Stepwise mutation of a nanobody against an Asp23/Gls24 family protein

The target is an Asp23/Gls24 family envelope stress response protein from Lawsonella.

Target sequence: MTTVPFTLTDDLAAQLAAAVSQVPGVDHLDGGRFGETSTYTPTGIVKGISYDADTRRIRVAIAVRWPHNLIKVAQAVRRALYRGVPVPIDVYINDLVVPAAESHT

Starting nanobody (numbered sequentially along the chain, as is the target): QVKLQESGGGLVQPGGSLRLSCASSVPISSFSVVGWYRQAPGKQRELVAGISSRGNTGYADSVKGRFTISRDDAKNTVFLQMNSLTTEDTAVYYCNAILNVRGILKDYWGQGTQVTVSS

Folding the sequences together gives this model.
């Protein structure tokens, strides 16, 4: 029985980003002011998802929609992802977003 | 260790103003979000205002236009300016800060400061 080192592929990063975006209270994935939490690929950028090889942990960075509970949203993000990867997931909150008023819906 | 200390509460007449301060023992640039909450007697604690590390702000509908949250990183302090106060604003006000501690988000609470609005 062998252990294969984990690699965050472009496809997996995109799948995780899609799952995070569906969690209630997540406004968007947020790669940080300098893109520090992003997966860079030849074809584009998956914002808000990165793998830290030194700690062997996935970082997920989000902006949370007001007035959702920030800690509960971060926990829900972790729960949505943990079965999809064999490494721990760290959730970071980079911003708070107030949705534009919906004056006519 | 993160410690938050609220100040600036007191007794004020309706229509008056107060400015609350939440002083931090660590740089407030390290907080993801700082929020002001309040709890009136017999009621649940409610979120009043929040400010992110990027300066984005949110307000409860009941305080919009009257309250302003702000931050001063040099003073390690977050403020809540409260104008046009009514008796409905009477409560203990708490600040809450959210910090990532080694990949785990934790929140920290101050002890609270009493605001009483009465004629």
């Amino acid at each position: 029985m062998t252990t294969v080192p984990f690699t965050l592929t472009d496809d997996l990063a995109a799948q995780l980003a899609a799952a995070v975006s569906q969690v209630p209270g997540v406004d968007h994935l947020d790669g940080g002011r300098f893109g520090e939490t992003s997966t860079y690929t030849p074809t584009g950028i998956v914002k808000g998802i990165s793998y830290d090889a030194d700690t062997r942990r996935i970082r997920v960075a989000i902006a949370v929609r007001w007035p959702h509970n920030l800690i509960k949203v971060a926990q829900a993000v972790r729960r949505a992802l943990y079965r999809g990867v064999p490494v721990p997931i760290d959730v970071y909150i980079n911003d708070l977003v107030v949705p534009a008023a919906e004056s006519h819906t | 260790q993160v410690k938050l200390q609220e100040s600036g509460g007191g007794l004020v007449q309706p229509g008056g103003s107060l400015r609350l301060s939440c002083a931090s023992s660590v740089p407030i640039s390290s907080f993801s979000v700082v929020g002001w909450y309040r709890q009136a007697p017999g009621k649940q604690r409610e979120l009043v205002a929040g400010i992110s590390s990027r300066g984005n702000t949110g307000y409860a509908d009941s305080v919009k236009g009257r309250f302003t949250i702000s931050r001063d990183d040099a003073k390690n302090t977050v403020f809540l300016q409260m104008n046009s106060l009514t008796t409905e604003d009477t409560a203990v006000y708490y600040c809450n800060a959210i910090l990532n501690v080694r990949g785990i988000l934790k929140d920290y609470w101050g002890q609270g400061t009493q605001v009483t609005v009465s004629s």

All structures and changes in binding described here were computed, and none was confirmed by experiment.

Step 1. Gly58→Tyr/Lys106→Phe put two aromatic rings into the starting nanobody, the first reference. Gly58, in CDR2, had grazed the target's Trp66, Leu96 and Val98, and Lys106, in CDR3, had just reached its Ile71. The result was a large predicted loss. The variant could not be placed reliably on the target, so there were no new contacts to read. A ring may have been too much for the space beside a glycine, but either mutation could have been responsible.

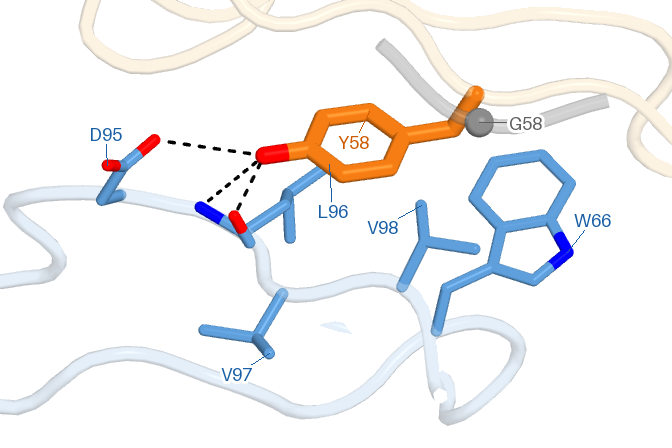
Gly58→Tyr near target Trp66, Asp95, Leu96, Val97 and Val98, with the old side chain in gray, the new one in orange and the target's residues in blue. Dashes in these pictures mark polar contacts in a single prediction; a bond that most other predictions lack is treated as absent in the text.

Step 2. Ser52→Asp changed a CDR2 serine that had hydrogen-bonded to target Asp95 and lain against both it and Leu96. Predicted binding was reduced. The nanobody took up a different pose, in which Asp52 touched target Val98 and hydrogen-bonded to its backbone. A serine hydroxyl can donate a hydrogen bond to a carboxylate, whereas a second carboxylate repels it, which probably explains the move.

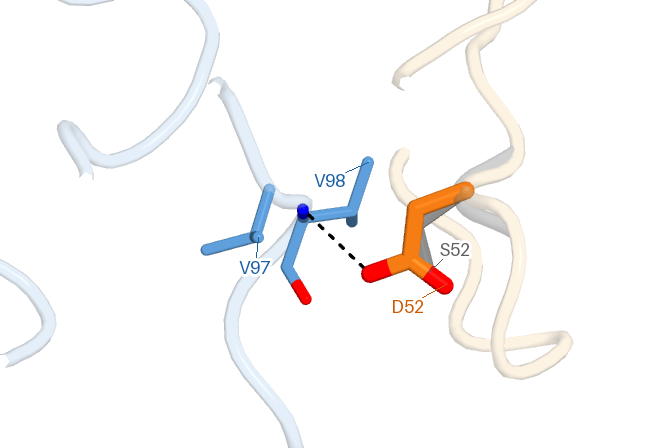
Ser52→Asp near target Val97 and Val98, with the old binder laid onto the new pose.

Step 3. Ser32→Tyr/Arg54→Thr/Thr57→Val/Leu105→Tyr involved all three CDRs. In CDR1, Ser32 had hydrogen-bonded to the backbone of target Ile93, whose side chain met the nanobody's Leu105. In CDR2, Arg54 had formed salt bridges with target Asp30 and Asp95, despite the like charge of Arg33 nearby, and Thr57 had brushed Val98. The modelled interaction became much weaker, and no dependable pose emerged. Removing the salt bridges and crowding Ile93 with tyrosines were both plausible causes, and could not be told apart.

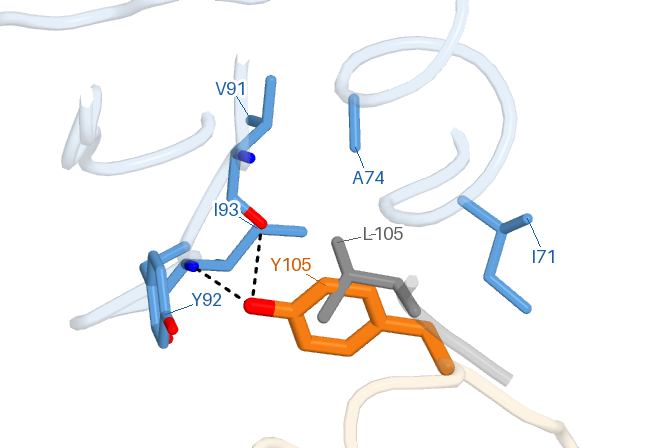
Leu105→Tyr with target Ile71, Ala74, Val91, Tyr92 and Ile93.

Step 4. Val33→Ala/Leu105→Lys altered two hydrophobic contacts: Val33 in CDR1 had rested on target Leu70 and Leu96, and Leu105 on Ile93. Predicted binding fell sharply, again without a trustworthy pose. Alanine would fill less of the space between the target's leucines, and lysine would bring a charge to a nonpolar surface. Either could have undermined the packing.

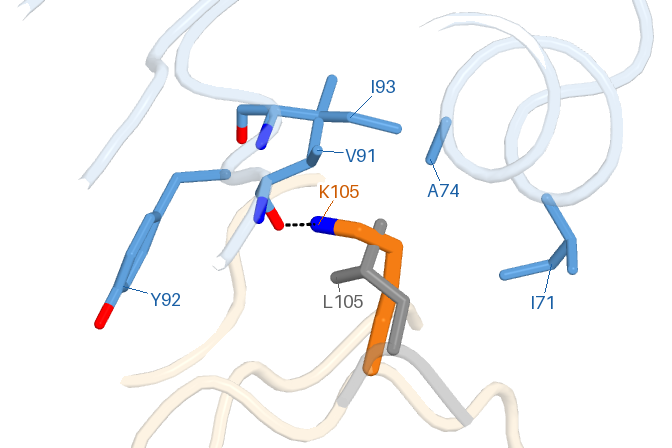
Leu105→Lys with target Ile71, Ala74, Val91, Tyr92 and Ile93.

Step 5. Gly50→Gln added a side chain in CDR2, where the glycine had only skimmed target Trp66 and Leu96. This gave a predicted gain, and the variant became the reference. Gln50 lay against Trp66 and hydrogen-bonded to it, while Asn100 in CDR3 picked up a hydrogen bond to the backbone of target Val91. The glutamine seems to have filled an empty space, with enough length to reach the indole and an amide to pair with it.

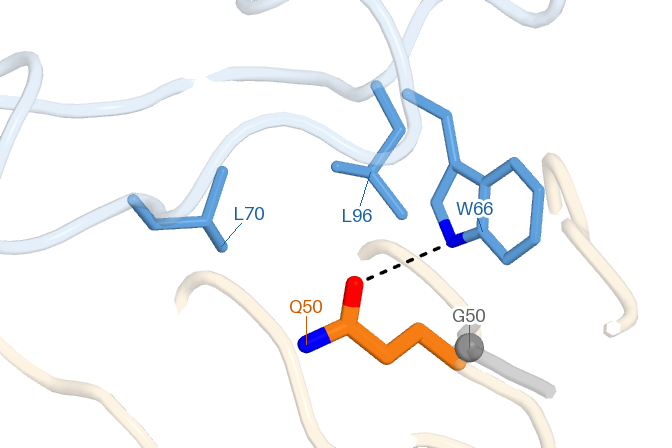
Gly50→Gln with target Trp66, Leu70 and Leu96.

Step 6. Asn56→Arg/Gly103→Ser/Leu105→Met/Lys106→Ile combined one CDR2 mutation with three in CDR3. Asn56 had hydrogen-bonded to target Asp95, and the backbone of Gly103 to Arg78. Leu105 had sat on target Ala74, Val91 and Ile93, with Lys106 at the fringe of Ile71. A large predicted loss followed. Arg56 touched Asp95 without a hydrogen bond, and Asn100 lost its bond to Val91. Ser103 kept the backbone bond to Arg78 and added one to Asp90, Met105 traded Val91 for Tyr92, and Ile106 stayed peripheral. These modest shifts did not account for the size of the loss.

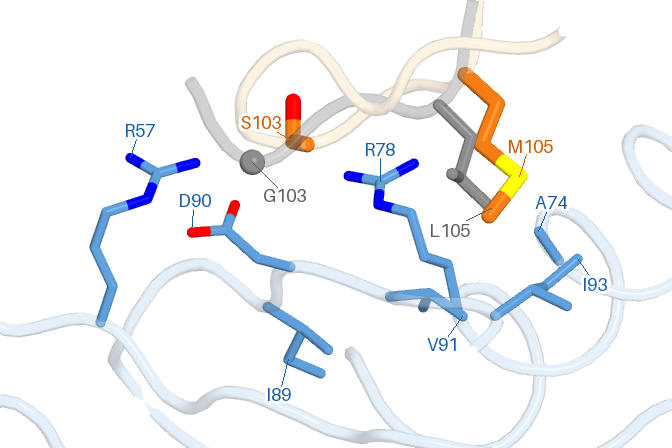
Leu105→Met and Gly103→Ser with target Arg57, Ala74, Arg78, Ile89, Asp90, Val91 and Ile93.

Step 7. Ser32→Leu/Gln50→Gly/Asn56→Ser/Gly58→Val changed three hydrogen-bonding residues: Ser32 had bonded to the backbone of target Ile93, Gln50 to Trp66 and Asn56 to Asp95. Gly58 had made only glancing contact with Trp66 and Val98. Predicted binding was greatly reduced. Ser56 kept the Asp95 bond, but Leu32 lay on target Tyr92 with no bond to Ile93, and Gly50 left Trp66. Val58 met target Leu96, Val97 and Val98, and Val33 reached Ile93, while Ser52 and Arg54 lost some packing. Undoing the gain of step 5 probably contributed, and the new nonpolar contacts evidently did not compensate.

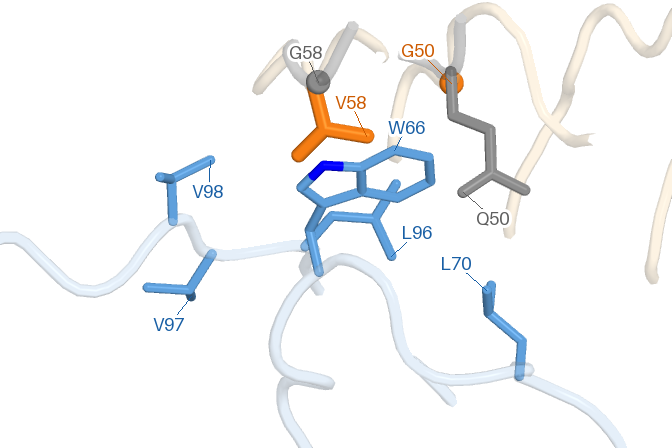
Gly58→Val and Gln50→Gly with target Trp66, Leu70, Leu96, Val97 and Val98.

Step 8. Val33→Leu/Ser52→His/Gly58→Phe/Asn100→Tyr enlarged four residues. Val33 had contacted target Leu70 and Leu96, Ser52 had bonded to Asp95, and Gly58 had lain near Trp66 and Val98. Asn100 had bonded to the target's Val91 backbone while leaning on Tyr92. The modelled interaction weakened greatly, and the nanobody's position became uncertain. So much added volume probably could not be accommodated, though no single site could be blamed.

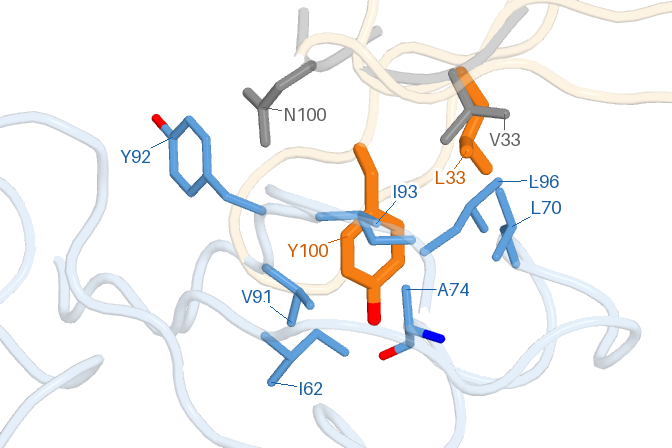
Asn100→Tyr and Val33→Leu with target Ile62, Leu70, Ala74, Val91, Tyr92, Ile93 and Leu96, the variant laid onto the earlier design's pose.

Step 9. Tyr59→Leu replaced a CDR2 residue that had scarcely reached target Trp66. Predicted binding was essentially unchanged, and the reference kept its tyrosine. Leu59 was just as marginal, suggesting that this side chain contributed little to the interface.

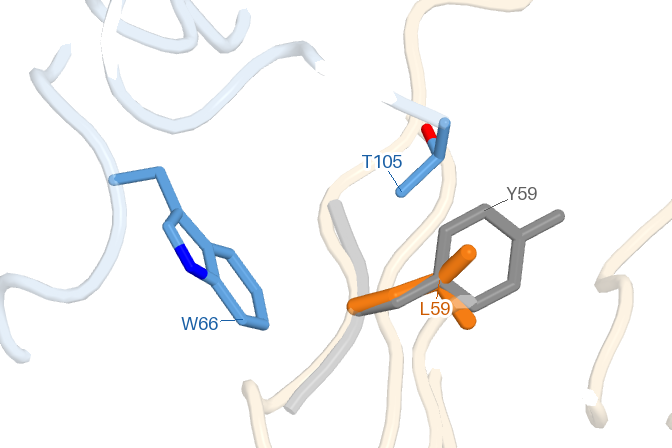
Tyr59→Leu with target Trp66 and Thr105.

Step 10. Asn100→Thr exchanged one small polar residue for another, at the CDR3 position that had bonded to the backbone of target Val91 and touched Tyr92. There was no appreciable predicted gain or loss, so Asn100 stayed. Threonine preserved both interactions, and Leu105 additionally met target Leu70 and Ile71. A hydroxyl apparently served the exposed strand backbone about as well as an amide.

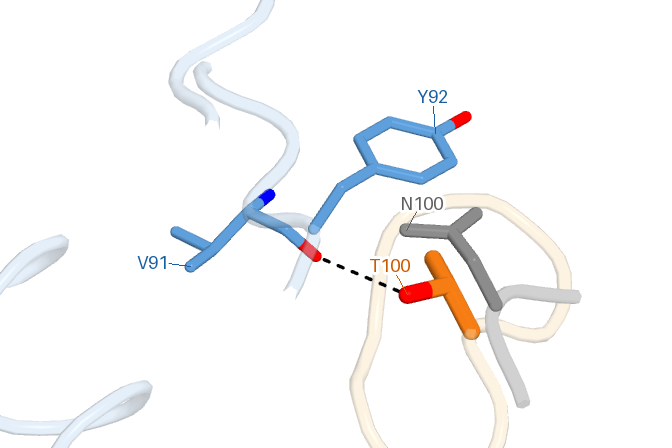
Asn100→Thr with target Val91 and Tyr92.

Step 11. Asn56→Met/Lys106→Trp replaced an asparagine that had hydrogen-bonded to target Asp95 and a lysine at the edge of Ile71. The modelled interaction got weaker. Met56 gave up the bond and lay on target Leu96 and Val98, while Trp106, for all its size, hardly reached Ile71. The long methionine may have been a poor trade, or the tryptophan may have disturbed CDR3.

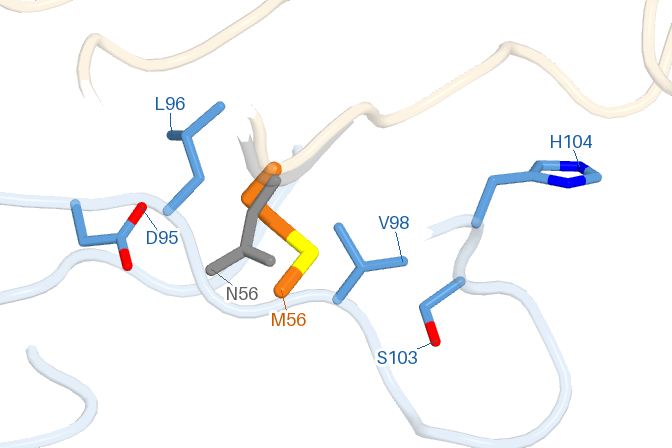
Asn56→Met with target Asp95, Leu96, Val98, Ser103 and His104.

Step 12. Val33→Ile/Asn100→Phe added nonpolar bulk where Val33 had touched target Leu70 and Leu96, and Asn100 had engaged the Val91 backbone and Tyr92. The outcome was a predicted loss. Ile33 kept Leu70 but exchanged Leu96 for Ile93, and Phe100 lay on target Asp90 and Tyr92 with no backbone bond. In CDR2, Ser52 also left Leu96, and the backbone of Ser53 bonded to target Arg33. Given step 10, the missing polar group at position 100 was a reasonable suspect, as was the loosened hold on Leu96.

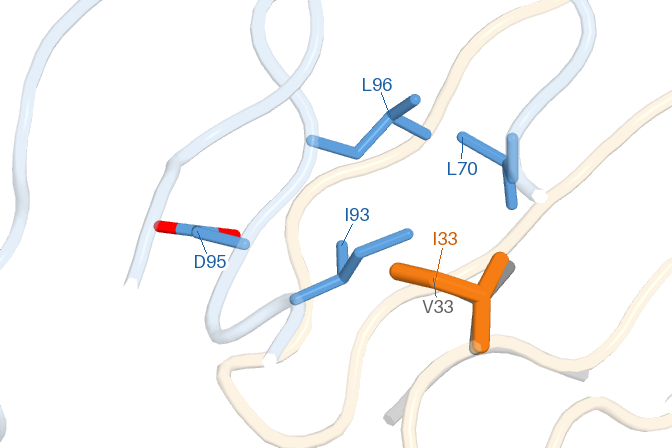
Val33→Ile with target Leu70, Ile93, Asp95 and Leu96.

Step 13. Arg102→Asp/Leu105→Met reversed the charge of a CDR3 residue that had made no lasting target contact, and replaced the leucine on target Ala74, Val91 and Ile93. Predicted binding improved, and both mutations entered the reference. Asp102 came just within reach of target Arg57 and Asp90. Met105 kept the leucine's contacts and added Tyr92, and Gly103 formed a main-chain hydrogen bond with the Val91 backbone. An acid may have suited the neighbourhood of the target's Arg57 and Arg59 better than another arginine, although the two mutations were not separated.

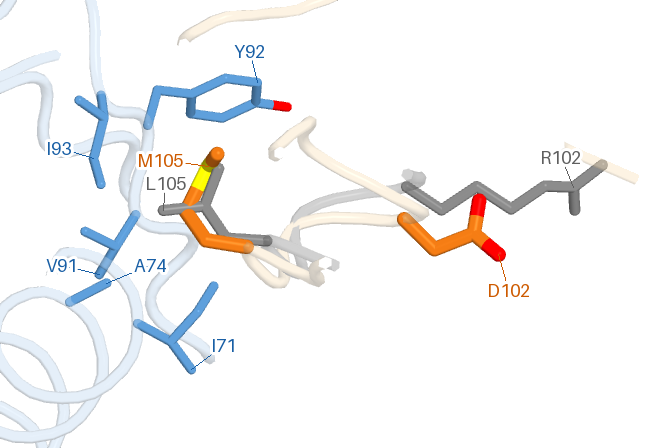
Leu105→Met and Arg102→Asp with target Ile71, Ala74, Val91, Tyr92 and Ile93.

Step 14. Leu99→Glu/Val101→Met changed two CDR3 residues that had made no persistent contact with the target. Predicted binding was reduced. Neither new side chain engaged the target, yet Asn100 and Met105 lost their contacts with target Val91, and Ser52 no longer packed against Asp95. The effect was presumably indirect, perhaps through the shape of the loop on either side of Asn100.

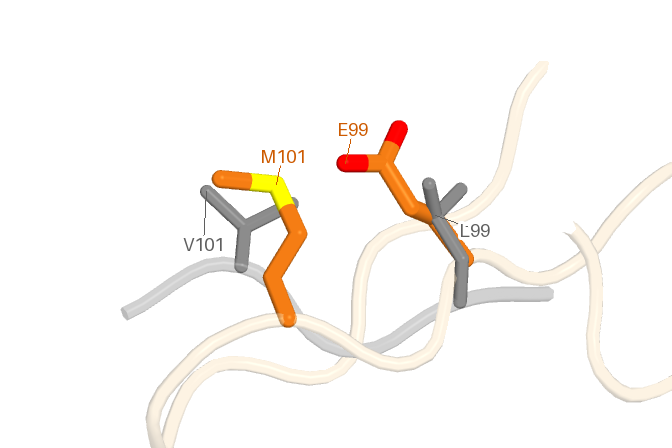
Val101→Met and Leu99→Glu, with no target residue close enough to be drawn.

Step 15. Gly58→Tyr was made alone, at the CDR2 glycine lying lightly against target Trp66 and Val98. It produced a large predicted loss. Tyr58 did pack on both residues, but Gln50 lost its packing on Trp66 and met Leu96 instead. Ser53 gained a bond to the backbone of target Asn94, while Gly103 lost its main-chain bond to Val91. The ring probably displaced Gln50 and shifted the whole nanobody. This tyrosine might also have been enough to explain step 1.

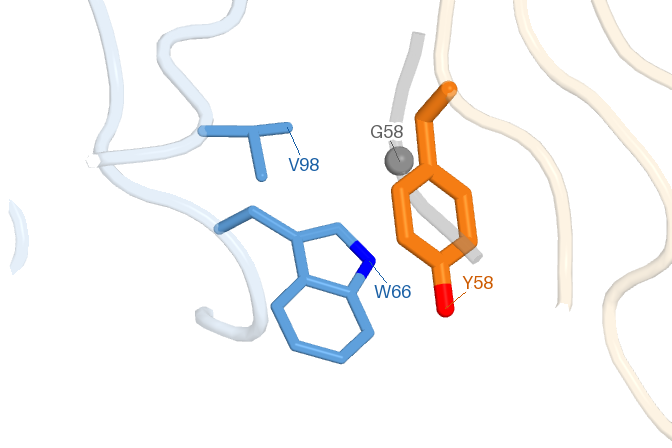
Gly58→Tyr with target Trp66 and Val98.

Step 16. Ile28→Val/Asn56→Val/Val101→Met/Met105→Leu included two residues without lasting target contacts, Ile28 in CDR1 and Val101 in CDR3. Asn56 had bonded to target Asp95, and Met105 had covered Ala74, Val91, Tyr92 and Ile93. The modelled interaction got stronger, and the variant became the reference. Val56 settled on target Leu96 and Leu105 on Ile71, Ala74 and Ile93, while Met101 brushed Tyr92 and Val28 stayed clear. The nanobody's Ile98 gained contact with Ile71, and framework Leu47 with Pro67. Asn100 moved its backbone bond from Val91 to Ile93, and Gly103 lost its bond to Val91. Better hydrophobic packing may have outweighed the lost bonds, but no one mutation could be credited. The return of Met101 made Glu99 the likelier cause of the loss in step 14.

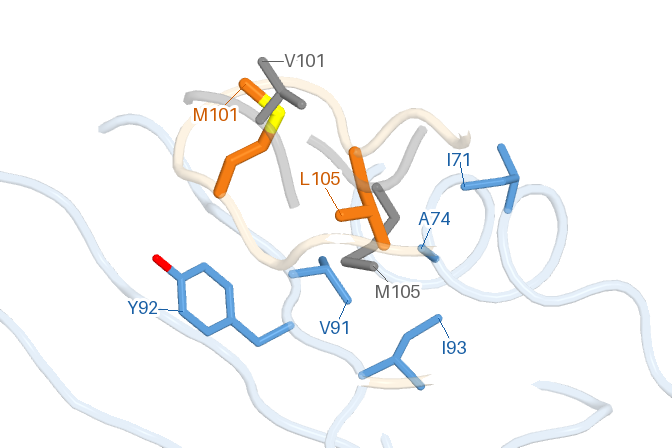
Met105→Leu and Val101→Met with target Ile71, Ala74, Val91, Tyr92 and Ile93.

The step 16 variant was the best overall, with a confidently modelled interface and a large predicted gain over the start. Its net mutations were Ile28→Val/Gly50→Gln/Asn56→Val/Val101→Met/Arg102→Asp.

Final nanobody: QVKLQESGGGLVQPGGSLRLSCASSVPVSSFSVVGWYRQAPGKQRELVAQISSRGVTGYADSVKGRFTISRDDAKNTVFLQMNSLTTEDTAVYYCNAILNMDGILKDYWGQGTQVTVSS

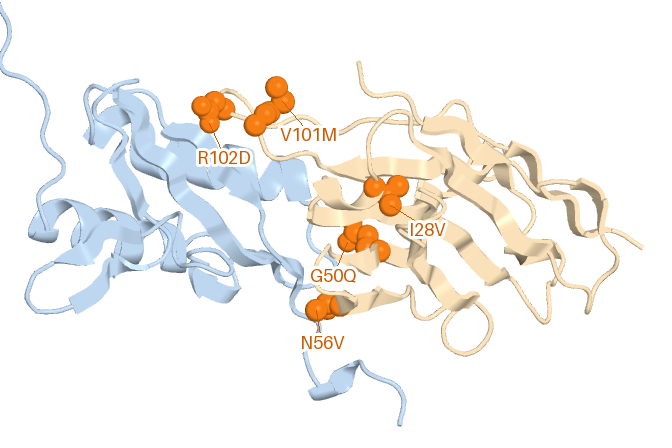
The whole final complex, with the target in pale blue, the nanobody in pale orange and the side chains that differ from the start as orange spheres.

For this target, the predictions favored medium-sized aliphatic side chains over the hydrophobic surface of Leu70, Ile71, Ala74, Ile93 and Leu96. The nanobody supplied Val33, Val56, Ile98 and Leu105, with methionine also acceptable at 105. Leu47 and Gln50 packed on target Trp66, and that glutamine was the only mutation to give a predicted gain on its own.

Around this core, the models favored complementary polar groups. The nanobody's Ser52 and Arg54 served target Asp95, and Arg54 also paired with Asp30. Small polar residues, Ser32 and either asparagine or threonine at 100, bonded to the target backbone between Val91 and Ile93. In the final model, the nanobody's Asp102 formed a salt bridge with target Arg59 and a hydrogen bond to Tyr92, despite lying near Asp90, to which the backbone of Gly103 bonded.

The predictions argued most directly against an acid at nanobody position 52 and against tyrosine at 58, where every replacement of glycine accompanied a large loss. Bulkier residues at 32, aromatics at 100, any change to Val33, tyrosine or lysine at 105, hydrophobic residues at 106 and glutamate at 99 also went with predicted losses, but only in combinations, so those warnings are less certain.